# Side-chain swaps in a minibinder against a bacterial toxin 24 domain-containing protein

The starting design was a helical minibinder of 83 residues that lay against its target, a bacterial toxin 24 domain-containing protein, mainly through its first and third helices.

Target sequence: MEITQTKKGKRHQNRIPDKGEPNTTKWNKPGSTAKKYGKDGWVEKEFNKGHQGDKVPDVEKNDHIHDWKPNPHHPEGRPTRQEGRIPTKPDYKDFNL

Starting binder: MPRYSYREIIALAQDPDRVPGVDEEVIAELRRSRRYYRRMAREMEDRSDYAYDTYWNYYEDSDLVLARLRGRLRRRRRRRRDR

Modelled complex:
């Protein structure tokens, strides 16, 4: 019986899970965010279109990438999302852009 | 605004043992960061999936660091009692 905290099991309609089908890429419905899953099903790279906001770092105001780095300290094996970076040509190819 | 920046929280989550000394002040600052990012995630829940996920990640990173440093402080306190 699972009476989980709703924070962990609850999802926004447009959210992409951090774990998914291995070796696939998933886009949210609006096409503004994508996650590329590695062989273990954990996200390894995330693409985002730019965001607006006073607290938004400059790199996140345009197309940007977040790498997700394996973290052995995390009890579930969840990778840690890194700060945004400018996409390279290979990054665009990874997401068929 | 929390004392630790999101960059510092990400770095600490990757290597929590890099904090050279742990005391009640470090713990209090990490608790503030965790509380702040959870509140920010809650405020964004119905407004922006991206902002919600971003703040939730910072919350989870803060929580990981806090758990590791609390363990270090408990071990230090046991050693002093046992002497």
């Amino acid at each position: 019986m699972e009476i989980t905290q709703t924070k962990k099991g609850k999802r926004h309609q447009n959210r992409i899970p951090d774990k998914g089908e291995p070796n696939t890429t998933k886009w949210n419905k609006p096409g503004s965010t994508a996650k590329k899953y590695g062989k273990d099903g954990w996200v390894e790279k995330e693409f985002n279109k730019g965001h607006q906001g006073d607290k938004v770092p400059d790199v996140e105001k345009n197309d940007h990438i977040h790498d997700w780095k394996p973290n052995p300290h995390h009890p579930e094996g969840r990778p840690t999302r890194q700060e945004g970076r400018i996409p390279t040509k290979p990054d665009y190819k990874d997401f068929n852009l | 605004m929390p004392r630790y920046s999101y960059r510092e929280i990400i770095a600490l989550a990757q290597d929590p043992d890099r904090v050279p000394g742990v005391d009640e002040e470090v713990i209090a600052e990490l608790r503030r960061s965790r509380r702040y990012y959870r509140r920010m995630a809650r405020e964004m829940e119905d407004r922006s999936d991206y902002a919600y996920d971003t703040y939730w990640n910072y919350y989870e990173d803060s929580d990981l660091v806090l758990a590791r440093l609390r363990g270090r402080l408990r071990r230090r306190r046991r050693r002093r009692r046992d002497r």

Helix 1 met target P57, K69 to N71, Q82 and E83. Helix 3 ran from target H12 and R15 past R78 to H73 and H74, setting binder Y50 among target N48, H51, E60, H64, H66 and R81. All structures, gains, losses and ties described here were computed, not measured.

## I10L and E60M

Binder I10 rested on target Q82 and E83, and binder E60 formed a salt bridge with target R78. The binder bearing I10L and E60M was predicted to stick far worse than the running best, here the starting design. L10 only grazed its neighbours and M60 touched R78 without a countercharge, so either loss may have mattered.

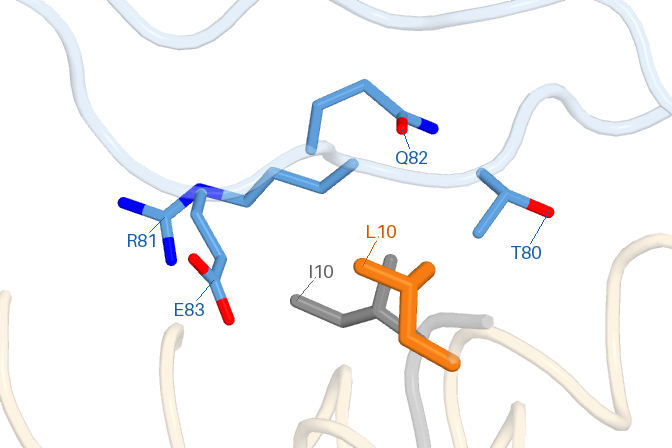
I10L beside target Q82 and E83, with the old side chain gray, the new one orange and target residues blue. Dashes in these pictures mark polar contacts in a single prediction; only those that persist from model to model count as bonds in the text.

## A13G, E45N, Y50M and N57M

Binder A13, E45 and N57 hydrogen-bonded to target N71, H12 and R78 respectively, while Y50 filled its polar site. Against the running best, the computed result was far worse. The variant could not be placed reliably, although methionine's inability to reproduce the tyrosine's hydrogen bonds offered one possible cause.

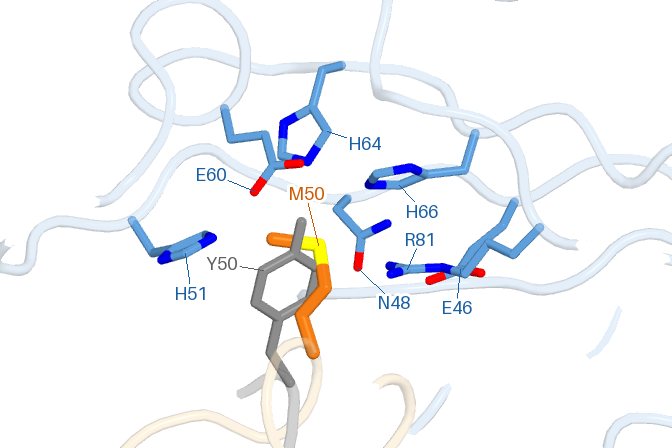
Y50M and target N48, H51, E60, H64, H66 and R81.

## Q14E and Y52K

Binder Q14 touched target K69 and hydrogen-bonded to Q82 and the P70 backbone; binder Y52 lay on target H12 and R15. This variant was expected to bind far more weakly than the running best. Its position was uncertain, but a lysine near R15 might have been repelled.

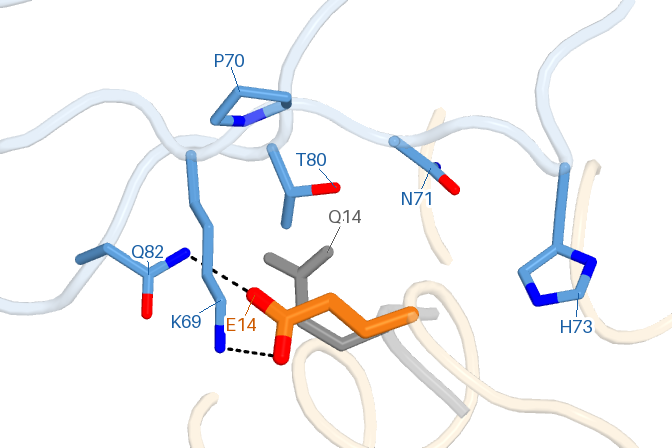
Q14E and target K69, P70 and Q82.

## R7K, D49Q, E60V and D61V

Binder R7 and E60 paired with target E83 and R78, binder D49 contacted target H12 and R15, and binder D61 brushed target R78 and T80. With these swaps, the binder was predicted to hold far worse than the running best. No dependable binding mode emerged; removing both acids near R78 may have contributed.

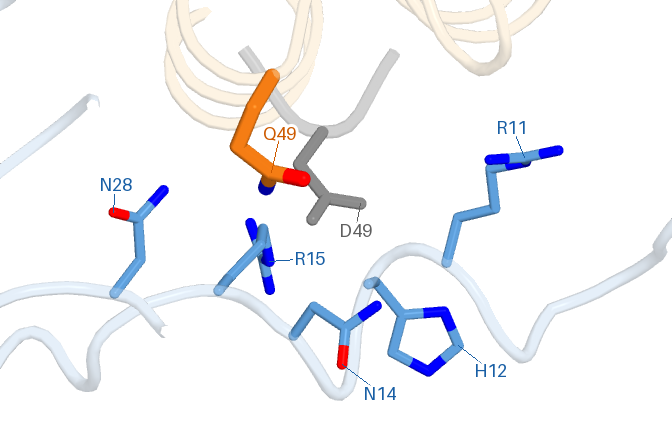
D49Q and target H12, N14 and R15.

## R42K, Y50E, Y52F and Y55L

Binder Y50 occupied the polar site, Y52 lay on target H12 and R15, Y55 grazed target K55, and R42 made no lasting contact. The modelled comparison with the running best came out far worse. E50 retained only target H51, and F52 only H12. Glutamate probably suited a site containing target E60 poorly, though its effect was not isolated.

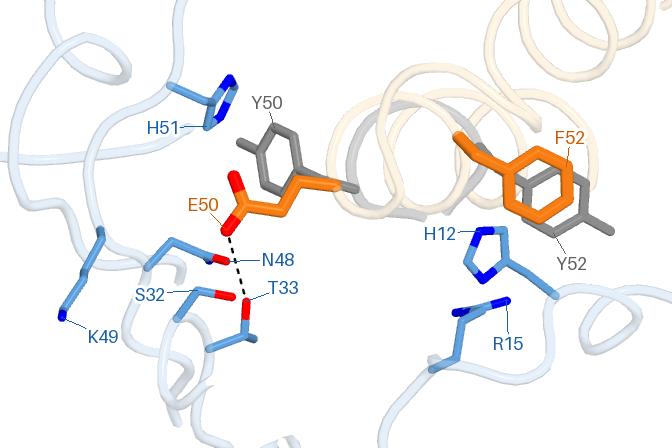
Y50E and Y52F with target H12, R15, N48 and H51.

## R42A and Y50F

Binder R42 had no stable partner, whereas Y50 hydrogen-bonded to target E60, H64, H66 and R81. Relative to the running best, predicted binding was far weaker. F50 still lay against target N48 and H51 but made none of those bonds. This pointed to the missing hydroxyl, although a cost from R42A could not be excluded.

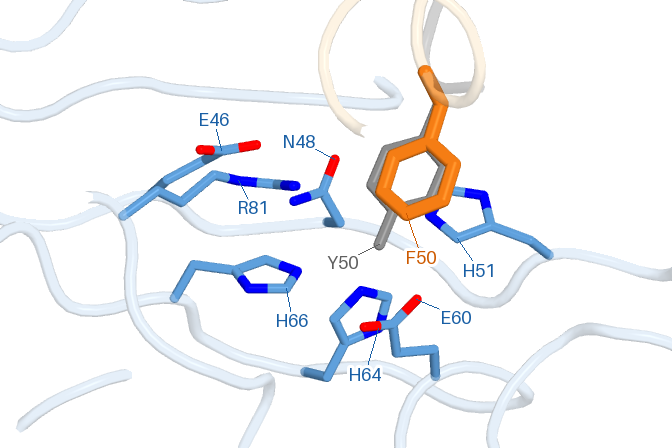
Y50F among target N48, H51, E60, H64, H66 and R81.

## R42D, E45Q, D49F and Y52Q

Binder E45, D49 and Y52 all met target H12, the latter two also touching R15, while R42 lacked a steady contact. The variant was predicted to stick far worse than the running best. F49 settled on target N14, R15 and T33, Q52 hydrogen-bonded to H12, and Q45 made only glancing contact. Losing acids beside this basic stretch may have hurt.

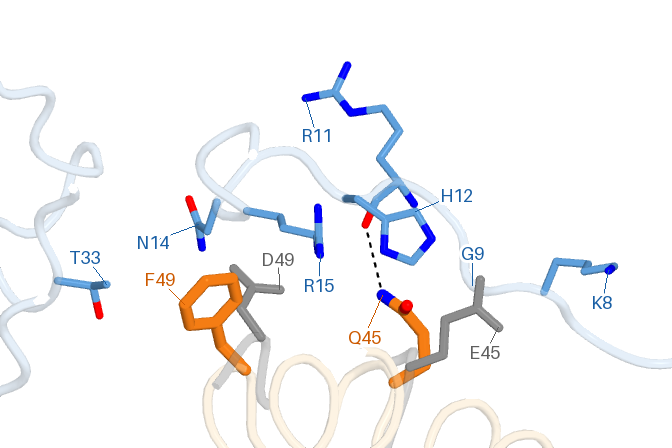
D49F and E45Q with target H12, N14, R15 and T33.

## R7K and P16Y

Binder R7 formed a salt bridge with target E83, and loop residue P16 leaned on target H73. With the running best as reference, the pair was computed to be far worse. Both interactions survived the swaps, though binder L64 lost H73. The contacts did not readily explain so large a drop.

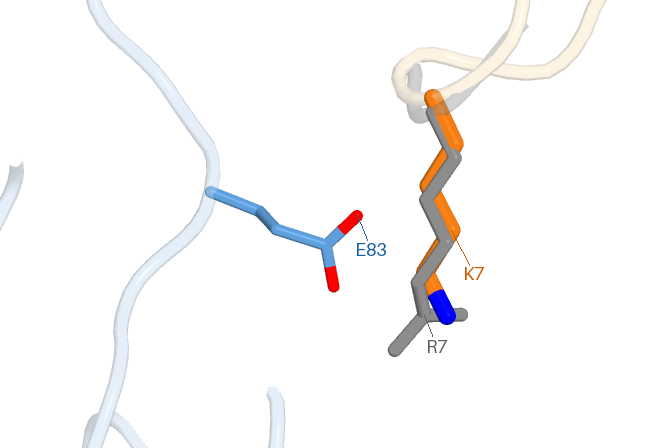
R7K beside target E83.

## E45D and E60F

Binder E45 made a backbone hydrogen bond with target H12, and binder E60 paired with target R78. The variant was expected to bind more weakly than the running best. F60 rested on R78, while binder D45 and D49 formed salt bridges with target R15 and D53 lost its own. That exchange, or the hydrogen bonds lost by binder Q14, may account for the decline.

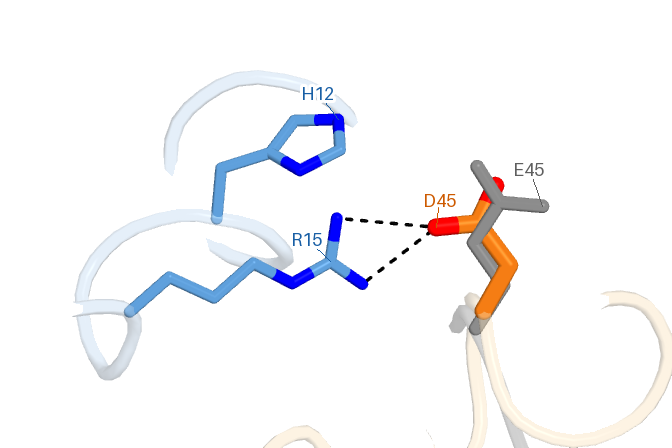
E45D with target H12 and R15.

## Q14N, D17E, A51L and L64F

Binder Q14 engaged target K69, P70 and Q82, and L64 lay on target H73 and H74; D17 and A51 had no persistent contacts. The binder bearing these swaps was predicted to stick better than the running best and replaced it, carrying all four forward.

Binder N14 kept the bond to Q82, L51 grazed target V56, and F64 added target N71 to the histidines. The broader aromatic face plausibly fitted this target loop better, but no swap could be credited alone.

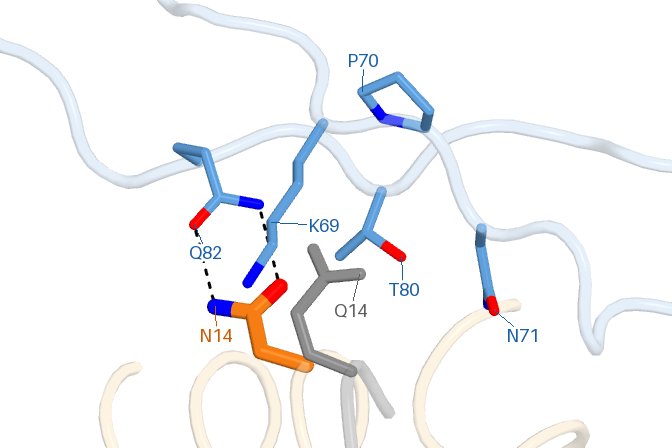
Q14N with target K69, P70 and Q82.

## Y50H and D53N

Binder Y50 now hydrogen-bonded to target E60, H64 and H66, and D53 formed a salt bridge with target R15. Set against the new running best, the computed outcome was far worse. H50 bonded instead to target N48 and H51, and N53 touched R15 without charge pairing. Shorter reach and lost charge were both plausible causes.

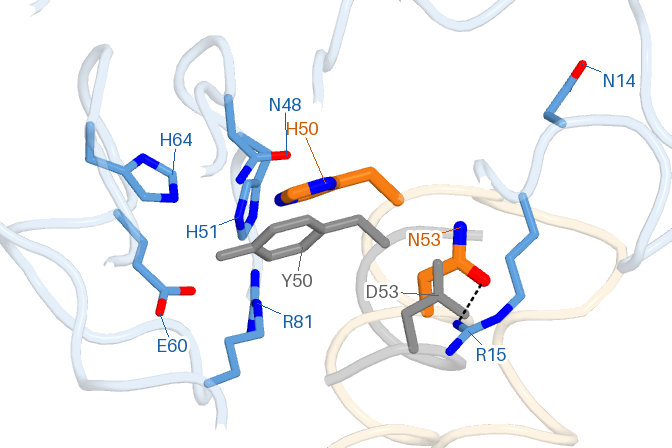
Y50H and D53N with target R15, N48, H51, E60 and H64.

## T54S and R68Y

Binder T54 hydrogen-bonded to target R81, and R68 lay against target H73. This variant was predicted to bind more tightly than the running best, and both swaps were kept. S54 only brushed target E60 and R81, while binder Y68, P16 and E17 all contacted H73. Closer enclosure of that histidine may have outweighed lost hydrogen bonds, including that of Y50 to target H66.

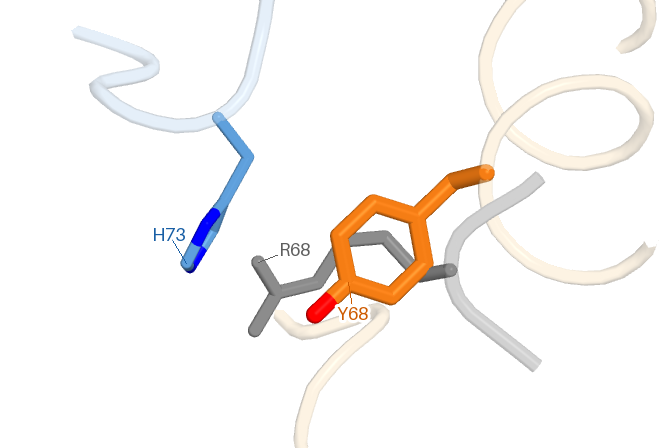
R68Y beside target H73.

## Y6L, P16Y, D53W and N57F

Binder Y6 touched target P57 and E83, and P16 touched H73. Binder D53 formed salt bridges with target R15 and R81, and N57 hydrogen-bonded to target R15 and R78. The altered binder was predicted to hold far worse than the running best. L6 lost contact, Y16 stayed on H73, W53 lay on target H12 and R15, and F57 on target W68 and R81. Aromatic packing probably could not replace polar bonds to the arginines.

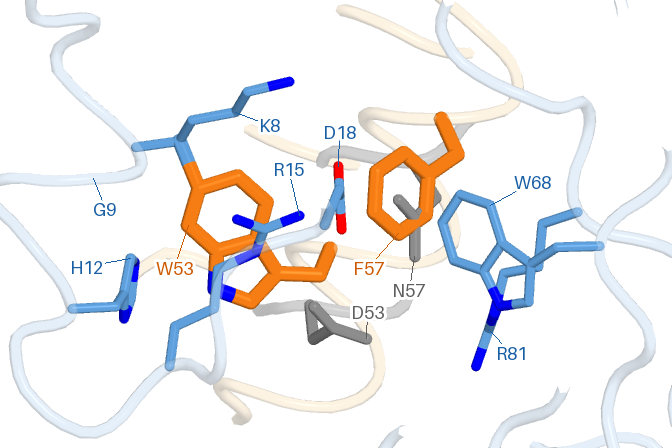
N57F and D53W with target H12, R15, W68 and R81.

## I10T and W56T

Binder I10 rested on target Q82, and W56 on target H12 and R15. The computed result was about level with the running best, which was retained. T10 still reached Q82 and T56 still reached R15, suggesting that neither site required a large hydrophobic group.

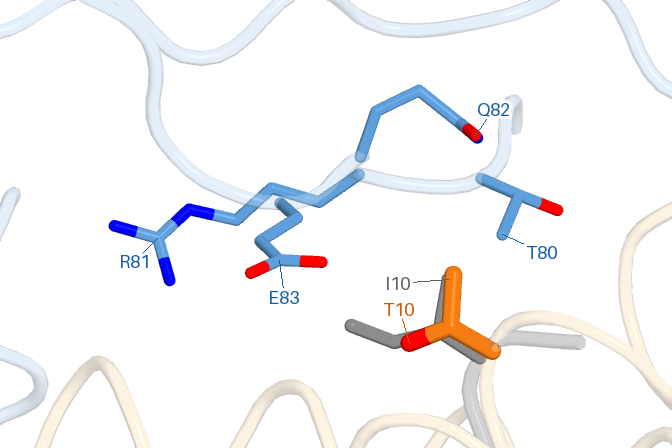
I10T beside target T80 to E83.

## I10R, A13N, N14K and Y55W

Binder I10 and N14 both met target Q82, while A13 grazed target N71 and T80, and Y55 target K55. Compared with the running best, predicted binding was far weaker. R10 gained a salt bridge to target E83, N13 bonded to N71 and T80, and W55 remained marginal. However, K14 abandoned Q82 and binder R7 no longer packed against E83, which may have outweighed the gains.

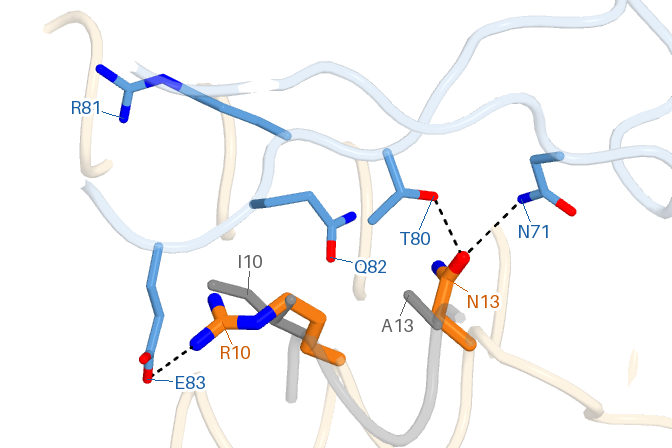
I10R and A13N with target N71, T80, Q82 and E83.

## Y6D and V26I

Binder Y6 lay on target P57 and E83, whereas V26 had no regular target contact. The binder bearing both swaps was predicted to stick about as well as the running best, and neither was adopted. Neither new residue engaged the target steadily, so the tyrosine's packing appeared dispensable.

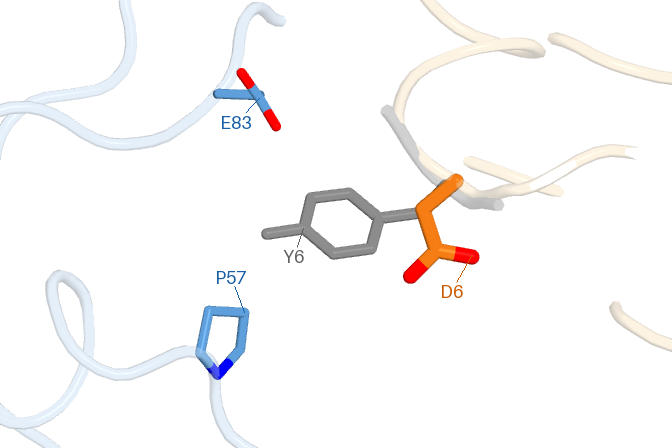
Y6D with target P57 and E83.

## The design carrying Q14N, D17E, A51L, T54S, L64F and R68Y

The overall best design combined these six swaps and was predicted to bind far better than the start, with a confidently modelled interface.

Final binder: MPRYSYREIIALANDPERVPGVDEEVIAELRRSRRYYRRMAREMEDRSDYLYDSYWNYYEDSDFVLAYLRGRLRRRRRRRRDR

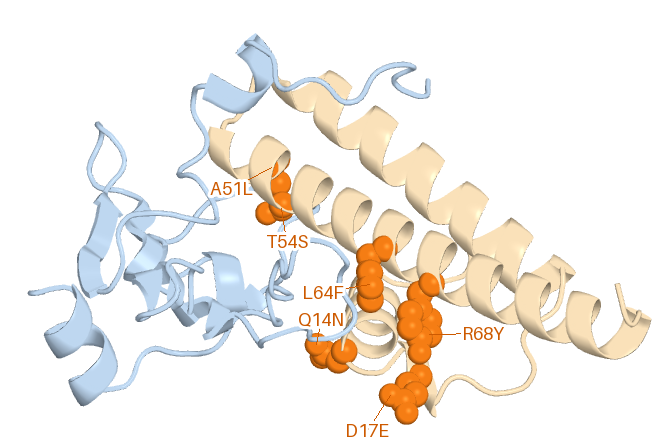
The final complex, with the target pale blue, the binder pale orange and side chains that differ from the start as orange spheres.

The predictions favored a polar centre on helix 3. Binder position 50 appeared to need tyrosine, with its ring against target N48 and H51 and its hydroxyl reaching target E60 and H64. Every variant replacing it fared far worse, though always alongside other swaps. Around it, acids or amides suited the target's arginines: binder D53 paired with R15 and R81, N57 bonded to R15 and R78, and D61 paired with R78. Binder E45, D49 and Y52 covered the target stretch from R11 to R15.

At the helix's other end, the favored designs set aromatic F64 and Y68 against the target's H73 loop, supported by binder P16 and E17. On helix 1, they kept R7 opposite target E83 and a neutral amide at position 14 for target Q82. Binder positions 6, 10 and 56 tolerated smaller polar residues.

With the caution that swaps always came in groups, the predictions argued against removing the Y50 hydroxyl, neutralizing the acids facing the target's arginines, charging binder position 14, or replacing P16 with tyrosine.